Scientist: How can a nanobody grip a mostly helical surface where small and greasy side chains lie among charged ones, without burying a charge that has no partner? That is the problem posed by this site on a Dabb family protein from Acidimicrobiia, whose sequence here may be a single domain.

The target is: MIHHVVMFRFRDGVTDDQVTGMHRAITAMPDAIDTIVEYRCGADLDLTDGTWDYALVGSFRTWDDYEVYRDHPVHQSILSDVISPLVAEKARVQFET

The starting nanobody is: QVQLQESGGGLVQAGGSLRLSCTYSGQFFSLYSFGWFRQAPGKERETVATINAIDGKTQYADAVKGRFTISRDNAKDTVYLEMNSLKPEDTAVYYCASLFLPRRGGEYDNWGQGTQVTVSS

Computed backbone of the complex, before any changes:
């Protein structure tokens, strides 16, 4: 099982409504991309200092299935039209279990 | 609140042309598939034309192929139906509808109020 982990920091001036809209688009991805086994995401709880603003974890059976997701037109459209305009920084890690 | 609003309907003589517009007032217009549907009195609502969000592919009912064109303008958040060579059998209420992200078996779940098109013989 391949796990793809991403964290975002938002640009200055990003509103709660914009984050809600982004979250809606991200949570719709499993219905559009058949290779996603599990998909969890959400805004930071804002309970401790030094945390990032948003995180997601996607799980895939194989590396090939992750590549289908990575290159999927739905994923690319959400990245360019929804995520990229709001996100200043991102961090990634990918691991296998 | 209605997020889709149709305009451009009216009365036209057979052989004439109309352009319908459907404005979308929400977020992420580029991520929606859109369709034009129509319902004549005493008939079931039928698909006229669709345009896919991601690949932009269009589909048309056989009855309108070569006469109608669906298009979208992402800068204006607007979908169009250009109707040429209109016939009396094209008379109906025309609806715009949307579907967030294309998926297998997905149903259009957001509908405009409709605009009347009447084609006189």
């Amino acid at each position: 099982m391949i796990h793809h982990v991403v964290m975002f920091r938002f640009r200055d001036g990003v509103t709660d409504d914009q984050v809600t809209g982004m979250h809606r688009a991200i949570t719709a991805m499993p219905d559009a991309i058949d290779t996603i086994v599990e998909y969890r995401c959400g805004a930071d709880l804002d309970l401790t200092d030094g945390t990032w603003d948003y995180a997601l974890v996607g799980s895939f059976r194989t590396w090939d299935d992750y590549e289908v997701y990575r290159d999927h037109p739905v994923h690319q459209s959400i990245l360019s039209d929804v995520i990229s305009p709001l996100v200043a920084e991102k961090a990634r890690v990918q691991f296998e279990t | 609140q209605v997020q889709l609003q149709e305009s451009g309907g009216g009365l036209v003589q057979a052989g004439g042309s109309l352009r319908l517009s459907c404005t979308y007032s929400g977020q992420f217009f580029s991520l929606y598939s859109f369709g034009w549907f129509r319902q004549a009195p005493g008939k079931e609502r039928e698909t006229v034309a669709t345009i896919n969000a991601i690949d932009g592919k269009t589909q048309y009912a056989d009855a309108v192929k070569g006469r109608f064109t669906i298009s979208r303008d992402n800068a204006k958040d607007t979908v169009y139906l250009e109707m040429n060579s209109l016939k009396p059998e094209d008379t109906a209420v025309y609806y715009c509808a949307s579907l967030f992200l294309p998926r297998r078996g997905g149903e259009y779940d957001n509908w405009g109020q409709g605009t009347q098109v009447t084609v006189s013989s």

Colleague: Every structure and outcome here is computed, and none is measured. Residues are numbered sequentially along each chain, without an antibody numbering scheme. Each variant carries one mutation in the binder and is compared with the incumbent, the best design so far. That is initially the starting nanobody, which the prediction cannot place on the target with confidence.

Scientist: What happens with F28→T, in the binder's CDR1?

Colleague: It ranks worse. A large aromatic ring gives way to a small polar branch, but neither design has a reliable pose, so no lost contact can be blamed.

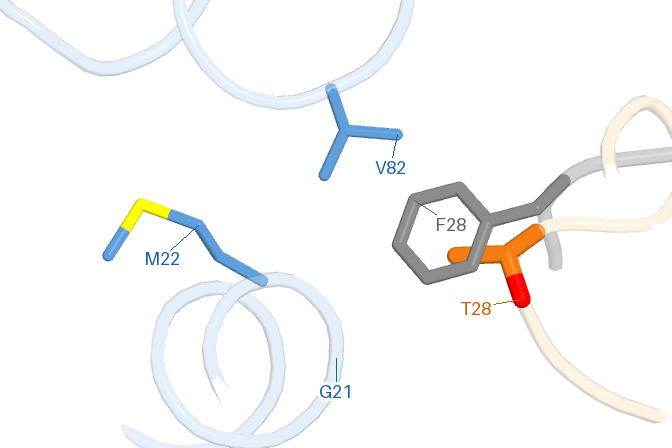
F28→T near target G21, M22 and V82, with the old side chain gray, the new one orange and target residues blue. Only one of the repeated predictions is pictured each time, with dashes for its possible hydrogen bonds; some don't hold up in repeat predictions, and the text doesn't count them.

Scientist: And I54→K, in CDR2?

Colleague: The calculation disfavors it. Lysine puts a flexible, charged chain where a compact hydrophobic one sits. With the docking still uncertain, the cause remains open.

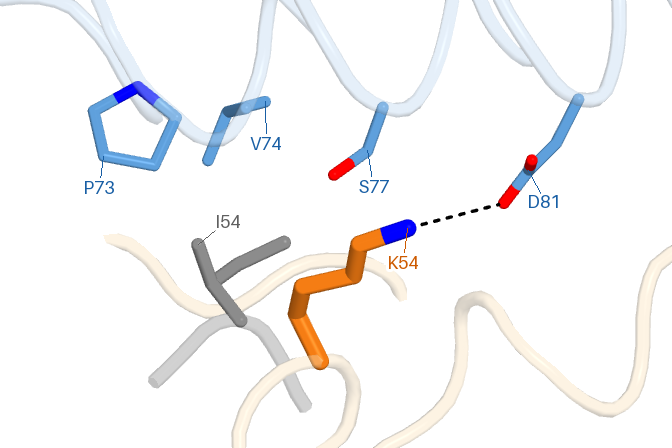
I54→K beside target P73, V74, S77 and D81.

Scientist: How does L31→S fare in CDR1?

Colleague: Worse than the incumbent. Serine removes most of leucine's nonpolar surface, which might matter, though there is no settled interface to confirm it.

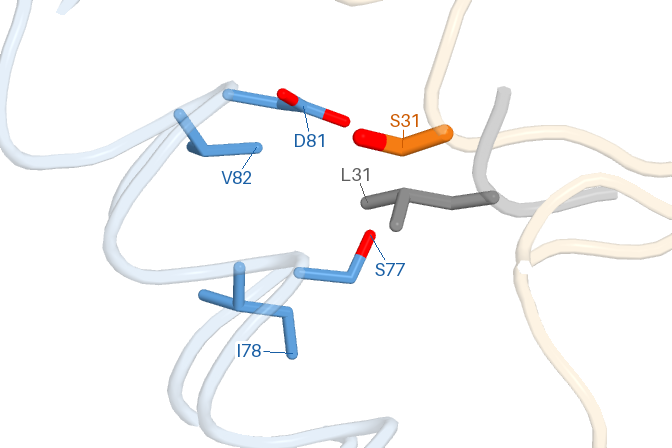
L31→S with target S77, I78, D81 and V82.

Scientist: What about F28→P?

Colleague: That ranks worse too. Proline restricts the backbone and, like threonine, gives up the aromatic ring. The shared loss hints that bulk is useful here, but the pose is still unresolved.

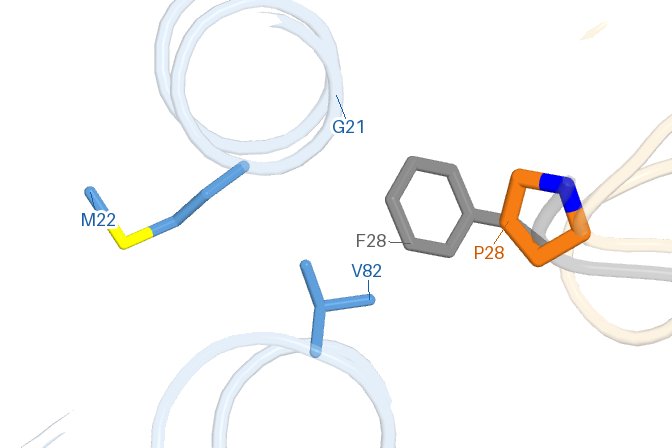
F28→P near target G21, M22 and V82.

Scientist: In CDR3, what does F100→Y do?

Colleague: It is disfavored. Tyrosine keeps the ring and adds a hydroxyl, which needs room and either water or a hydrogen-bond partner. Without a trustworthy pose, I cannot say whether either is lacking.

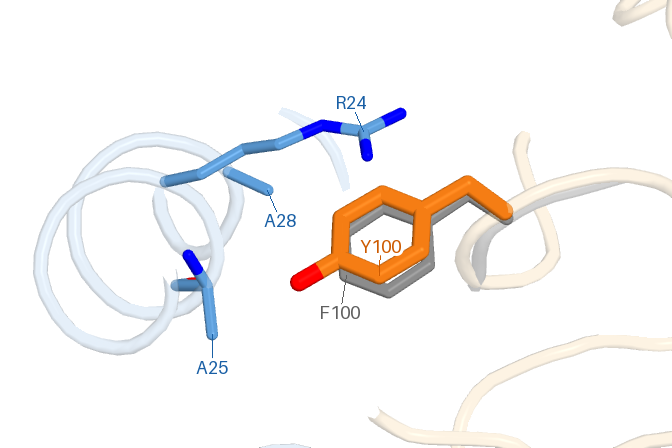
F100→Y alongside target R24, A25 and A28.

Scientist: And P102→S, in the same loop?

Colleague: The variant ranks worse. Serine allows more backbone motion than proline and could loosen CDR3, but that is conjecture, since neither version docks convincingly.

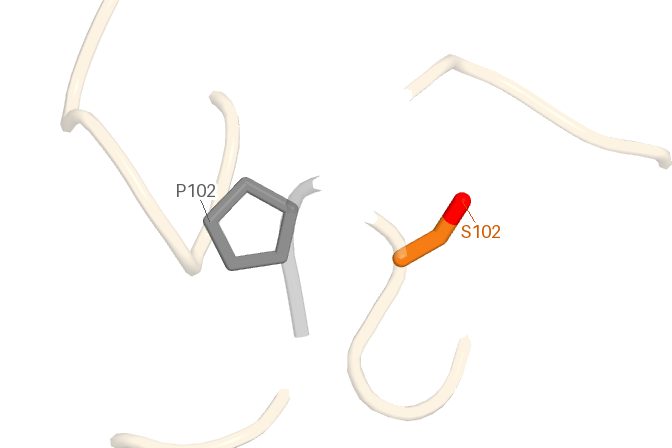
P102→S, with no target residue close enough to be drawn.

Scientist: How about A53→W in CDR2?

Colleague: The calculation disfavors it. Swapping a methyl group for a bulky indole yields no dependable pose, so contacts offer no explanation. The starting design remains the incumbent.

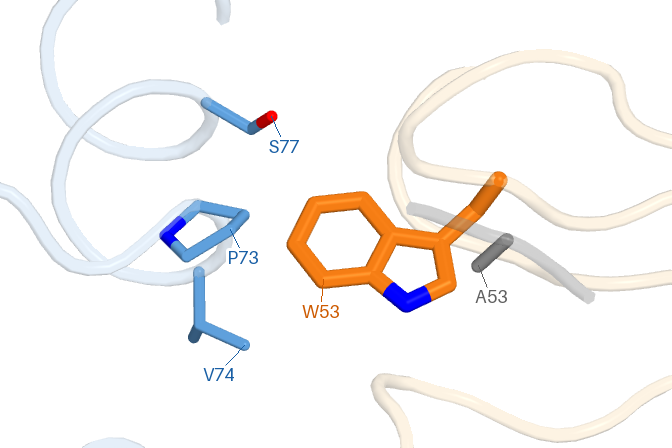
A53→W near target P73, V74 and S77.

Scientist: What comes of F100→L?

Colleague: It ranks better and becomes the incumbent. The binder now has a confident pose, with its L100 resting against target R24 and A28. Leucine stays hydrophobic but is smaller than phenylalanine or tyrosine. I infer that it fits against this helix more easily than either ring does.

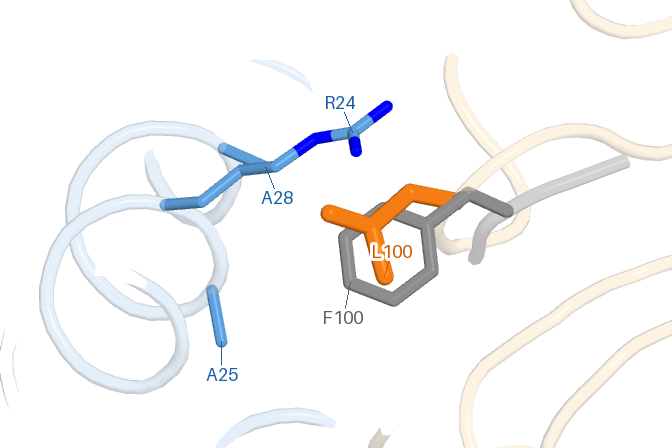
F100→L alongside target R24, A25 and A28.

Scientist: With L100 in place, what does D55→G do in CDR2?

Colleague: It ranks far worse, and the pose becomes uncertain. Binder D55 makes no consistent contact with the target, so the interface does not explain this. The aspartate may help shape its own loop, or glycine may make that loop too flexible.

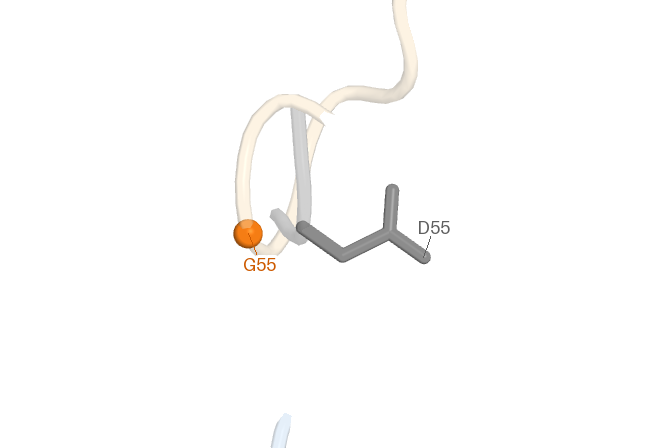
D55→G, with no target residue near enough to appear.

Scientist: And I54→F?

Colleague: Strongly disfavored. In the incumbent, binder I54 lies against target P73, whereas the phenylalanine variant has no reliable placement. Since lysine also ranks worse here, this spot may need a side chain that is both nonpolar and compact.

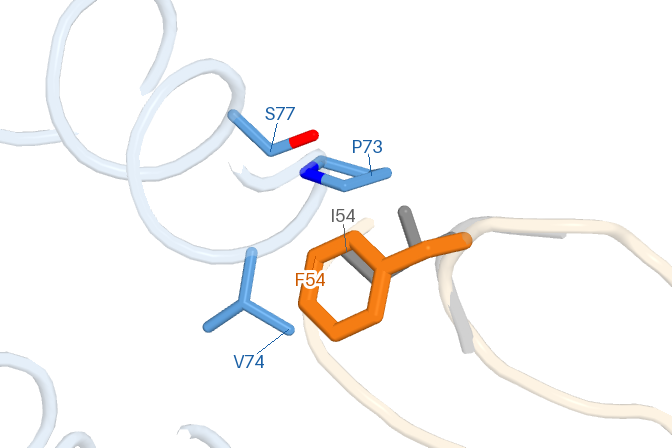
I54→F beside target P73, V74 and S77.

Scientist: What is the outcome for L31→Q?

Colleague: It ranks far worse. Binder L31 nestles against target S77 and I78, and with glutamine the confident pose disappears. Glutamine is of similar size but ends in an amide that is costly to pull out of water. Together with the serine result, this suggests that the position wants hydrocarbon.

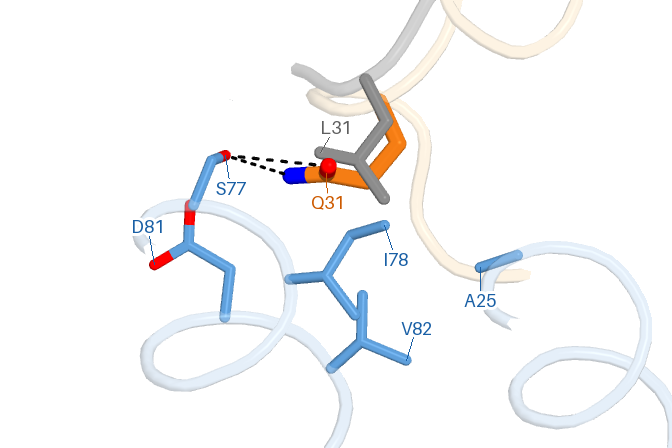
L31→Q among target A25, S77, I78, D81 and V82.

Scientist: How does R104→K compare, in CDR3?

Colleague: It ranks about the same, so the incumbent stays. Binder R104 forms a salt bridge with target D34, while lysine keeps the charge but finds no lasting partner. That bridge seems to contribute little, perhaps because water competes well for exposed charges.

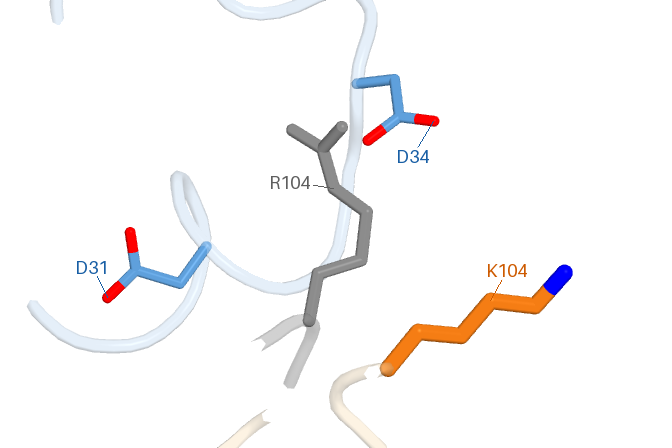
R104→K near target D31 and D34.

Scientist: And its neighbor, R103→I?

Colleague: The ranking is essentially unchanged, and the mutation is not kept. Binder R103 both leans on target D31 and forms a salt bridge with it. Isoleucine preserves only the packing, while binder L31 gains contact with target V82. Either the bridge matters little or the new packing offsets its loss.

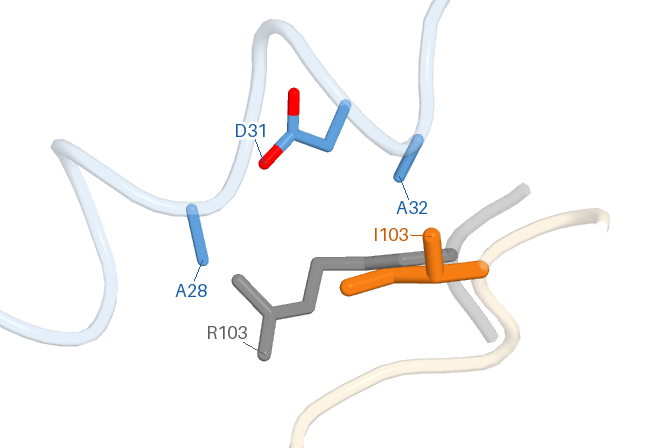
R103→I with target A28, D31 and A32.

Scientist: What does L31→I give?

Colleague: The calculation favors it, making this the incumbent. Leucine touches target S77 and I78, whereas isoleucine touches S77 and V82. It has the same atoms but branches closer to the backbone, a shape that plausibly suits this patch better while staying nonpolar. The variant ranks better despite losing the salt bridges from binder R103 to target D31 and from binder R104 to target D34.

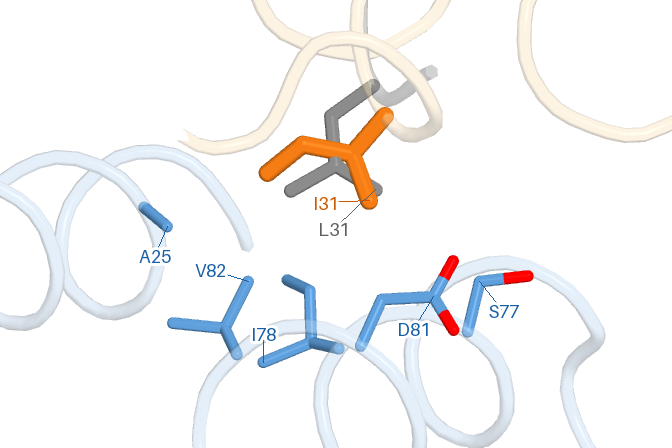
L31→I among target A25, S77, I78, D81 and V82.

Scientist: Now that the binder carries I31, how does R103→I fare?

Colleague: Again it ranks level with the incumbent and is not carried forward. Here the arginine only packs against target D31, and isoleucine does likewise, while binder I54 picks up contact with target S77. The similar result in both backgrounds suggests that this position can do without its charge.

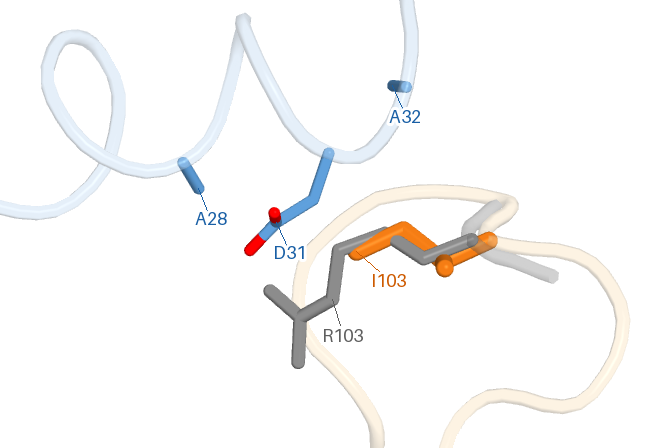
R103→I in the I31 background, near target A28, D31 and A32.

Scientist: What about L101→G in CDR3?

Colleague: Far worse. Binder L101 reaches target A28 and A32 on one helical stretch and V74 and I78 on another. Glycine has no side chain to span them, and the prediction can no longer place the binder confidently. Leucine probably acts as an anchor, although added loop flexibility could also contribute.

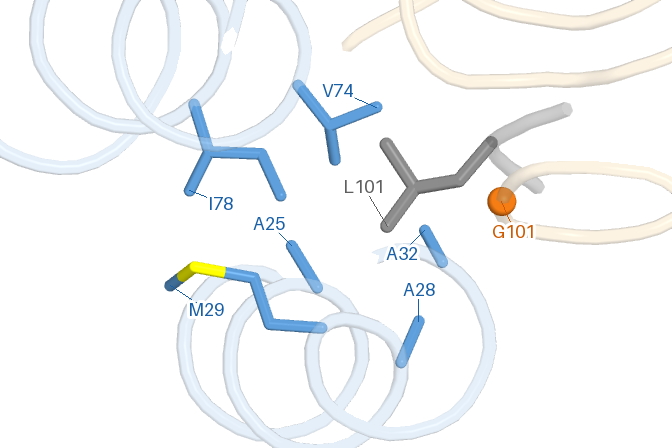
L101→G amid target A25, A28, M29, A32, V74 and I78.

Scientist: And L101→Y?

Colleague: It ranks far better and takes over as the incumbent. Tyrosine keeps leucine's contacts with target A28, A32, V74 and I78, extends the packing to A25 and M29, and hydrogen-bonds to the backbone of both. The likely advantage is that the ring fills more of the hydrophobic space while the hydroxyl finds polar partners.

The surroundings shift too. Binder F28 gains target M22 and L86, and binder R103 gains target A28. Meanwhile, binder Q27 loses its hydrogen bond to the target D17 backbone, binder L100 leaves target A28, and binder P102 leaves target V74.

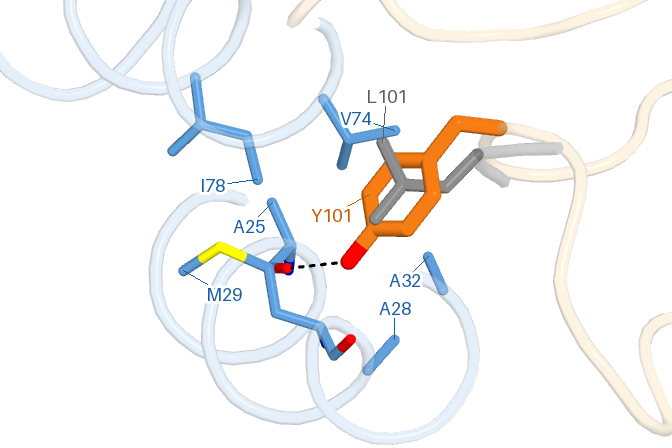
L101→Y amid target A25, A28, M29, A32, V74 and I78.

Scientist: From there, what does Y101→R do?

Colleague: The calculation strongly disfavors it. Tyrosine's packing and backbone hydrogen bonds give way to an uncertain pose. Arginine is long and can donate hydrogen bonds, but it would presumably bring a charge into a largely nonpolar pocket.

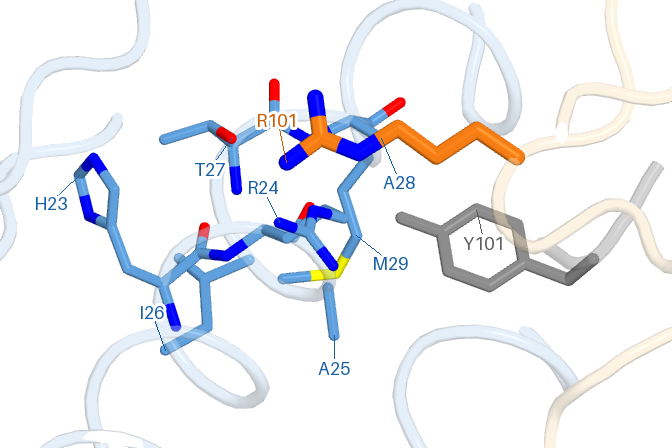
Y101→R laid onto the earlier design's pose, with target residues H23 through M29.

Scientist: And Y101→D?

Colleague: That ranks far worse as well, with no dependable pose. Aspartate is probably too short to reproduce tyrosine's contacts, and its charge is expensive to bury. With both signs of charge disfavored, the pocket appears to prefer a large neutral side chain.

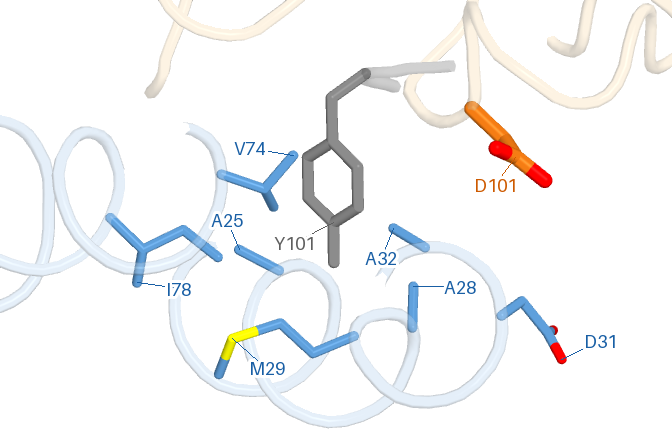
Y101→D laid onto the earlier design's pose, with target A25, A28, M29, D31, A32, V74 and I78.

Scientist: So which design is best overall?

Colleague: The one combining F100→L, L31→I and L101→Y. It ranks far better than the start, and its predicted interface is confident.

Its sequence is: QVQLQESGGGLVQAGGSLRLSCTYSGQFFSIYSFGWFRQAPGKERETVATINAIDGKTQYADAVKGRFTISRDNAKDTVYLEMNSLKPEDTAVYYCASLLYPRRGGEYDNWGQGTQVTVSS

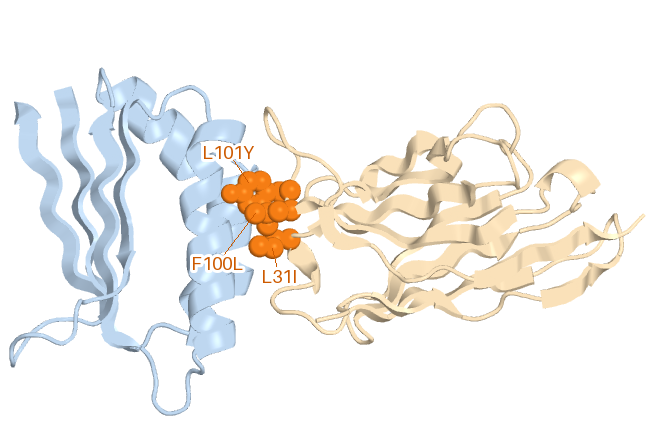
The final complex, with the target pale blue, the binder pale orange and side chains that differ from the start as orange spheres.

Scientist: What does this target want from a binder?

Colleague: The predictions favor a hydrophobic interface centered on binder Y101, whose ring sits among target A25, A28, M29, A32, V74 and I78, with hydrogen bonds to the backbone of A25 and M29. Around it they favor medium-sized aliphatic side chains: binder L100, now against target A25, binder I31 against target S77 and V82, and binder I54 against target P73 and V74. Binder F28 spreads its ring over target Q18, G21, M22, V82 and L86.

Polar residues complete the modelled interface. Binder S30 hydrogen-bonds to target D81 and binder Q27 rests on target Q18, though neither is varied. Binder R103 packs on target A28, D31 and A32. Binder R104 hydrogen-bonds to the backbone of target P30 and D31 and forms salt bridges with D31 and D34. Still, replacing either arginine in earlier backgrounds leaves the ranking about level, so those residues look secondary.

On the binder, the predictions argue against glycine or charge at 101, polar side chains at 31, aromatic rings at 100, and lysine or phenylalanine at 54. They favor retaining D55 and, on the weaker evidence of designs with uncertain poses, F28, A53 and P102. Above all, they favor nonpolar side chains sized to each patch, with a hydroxyl where the target's backbone can accept it.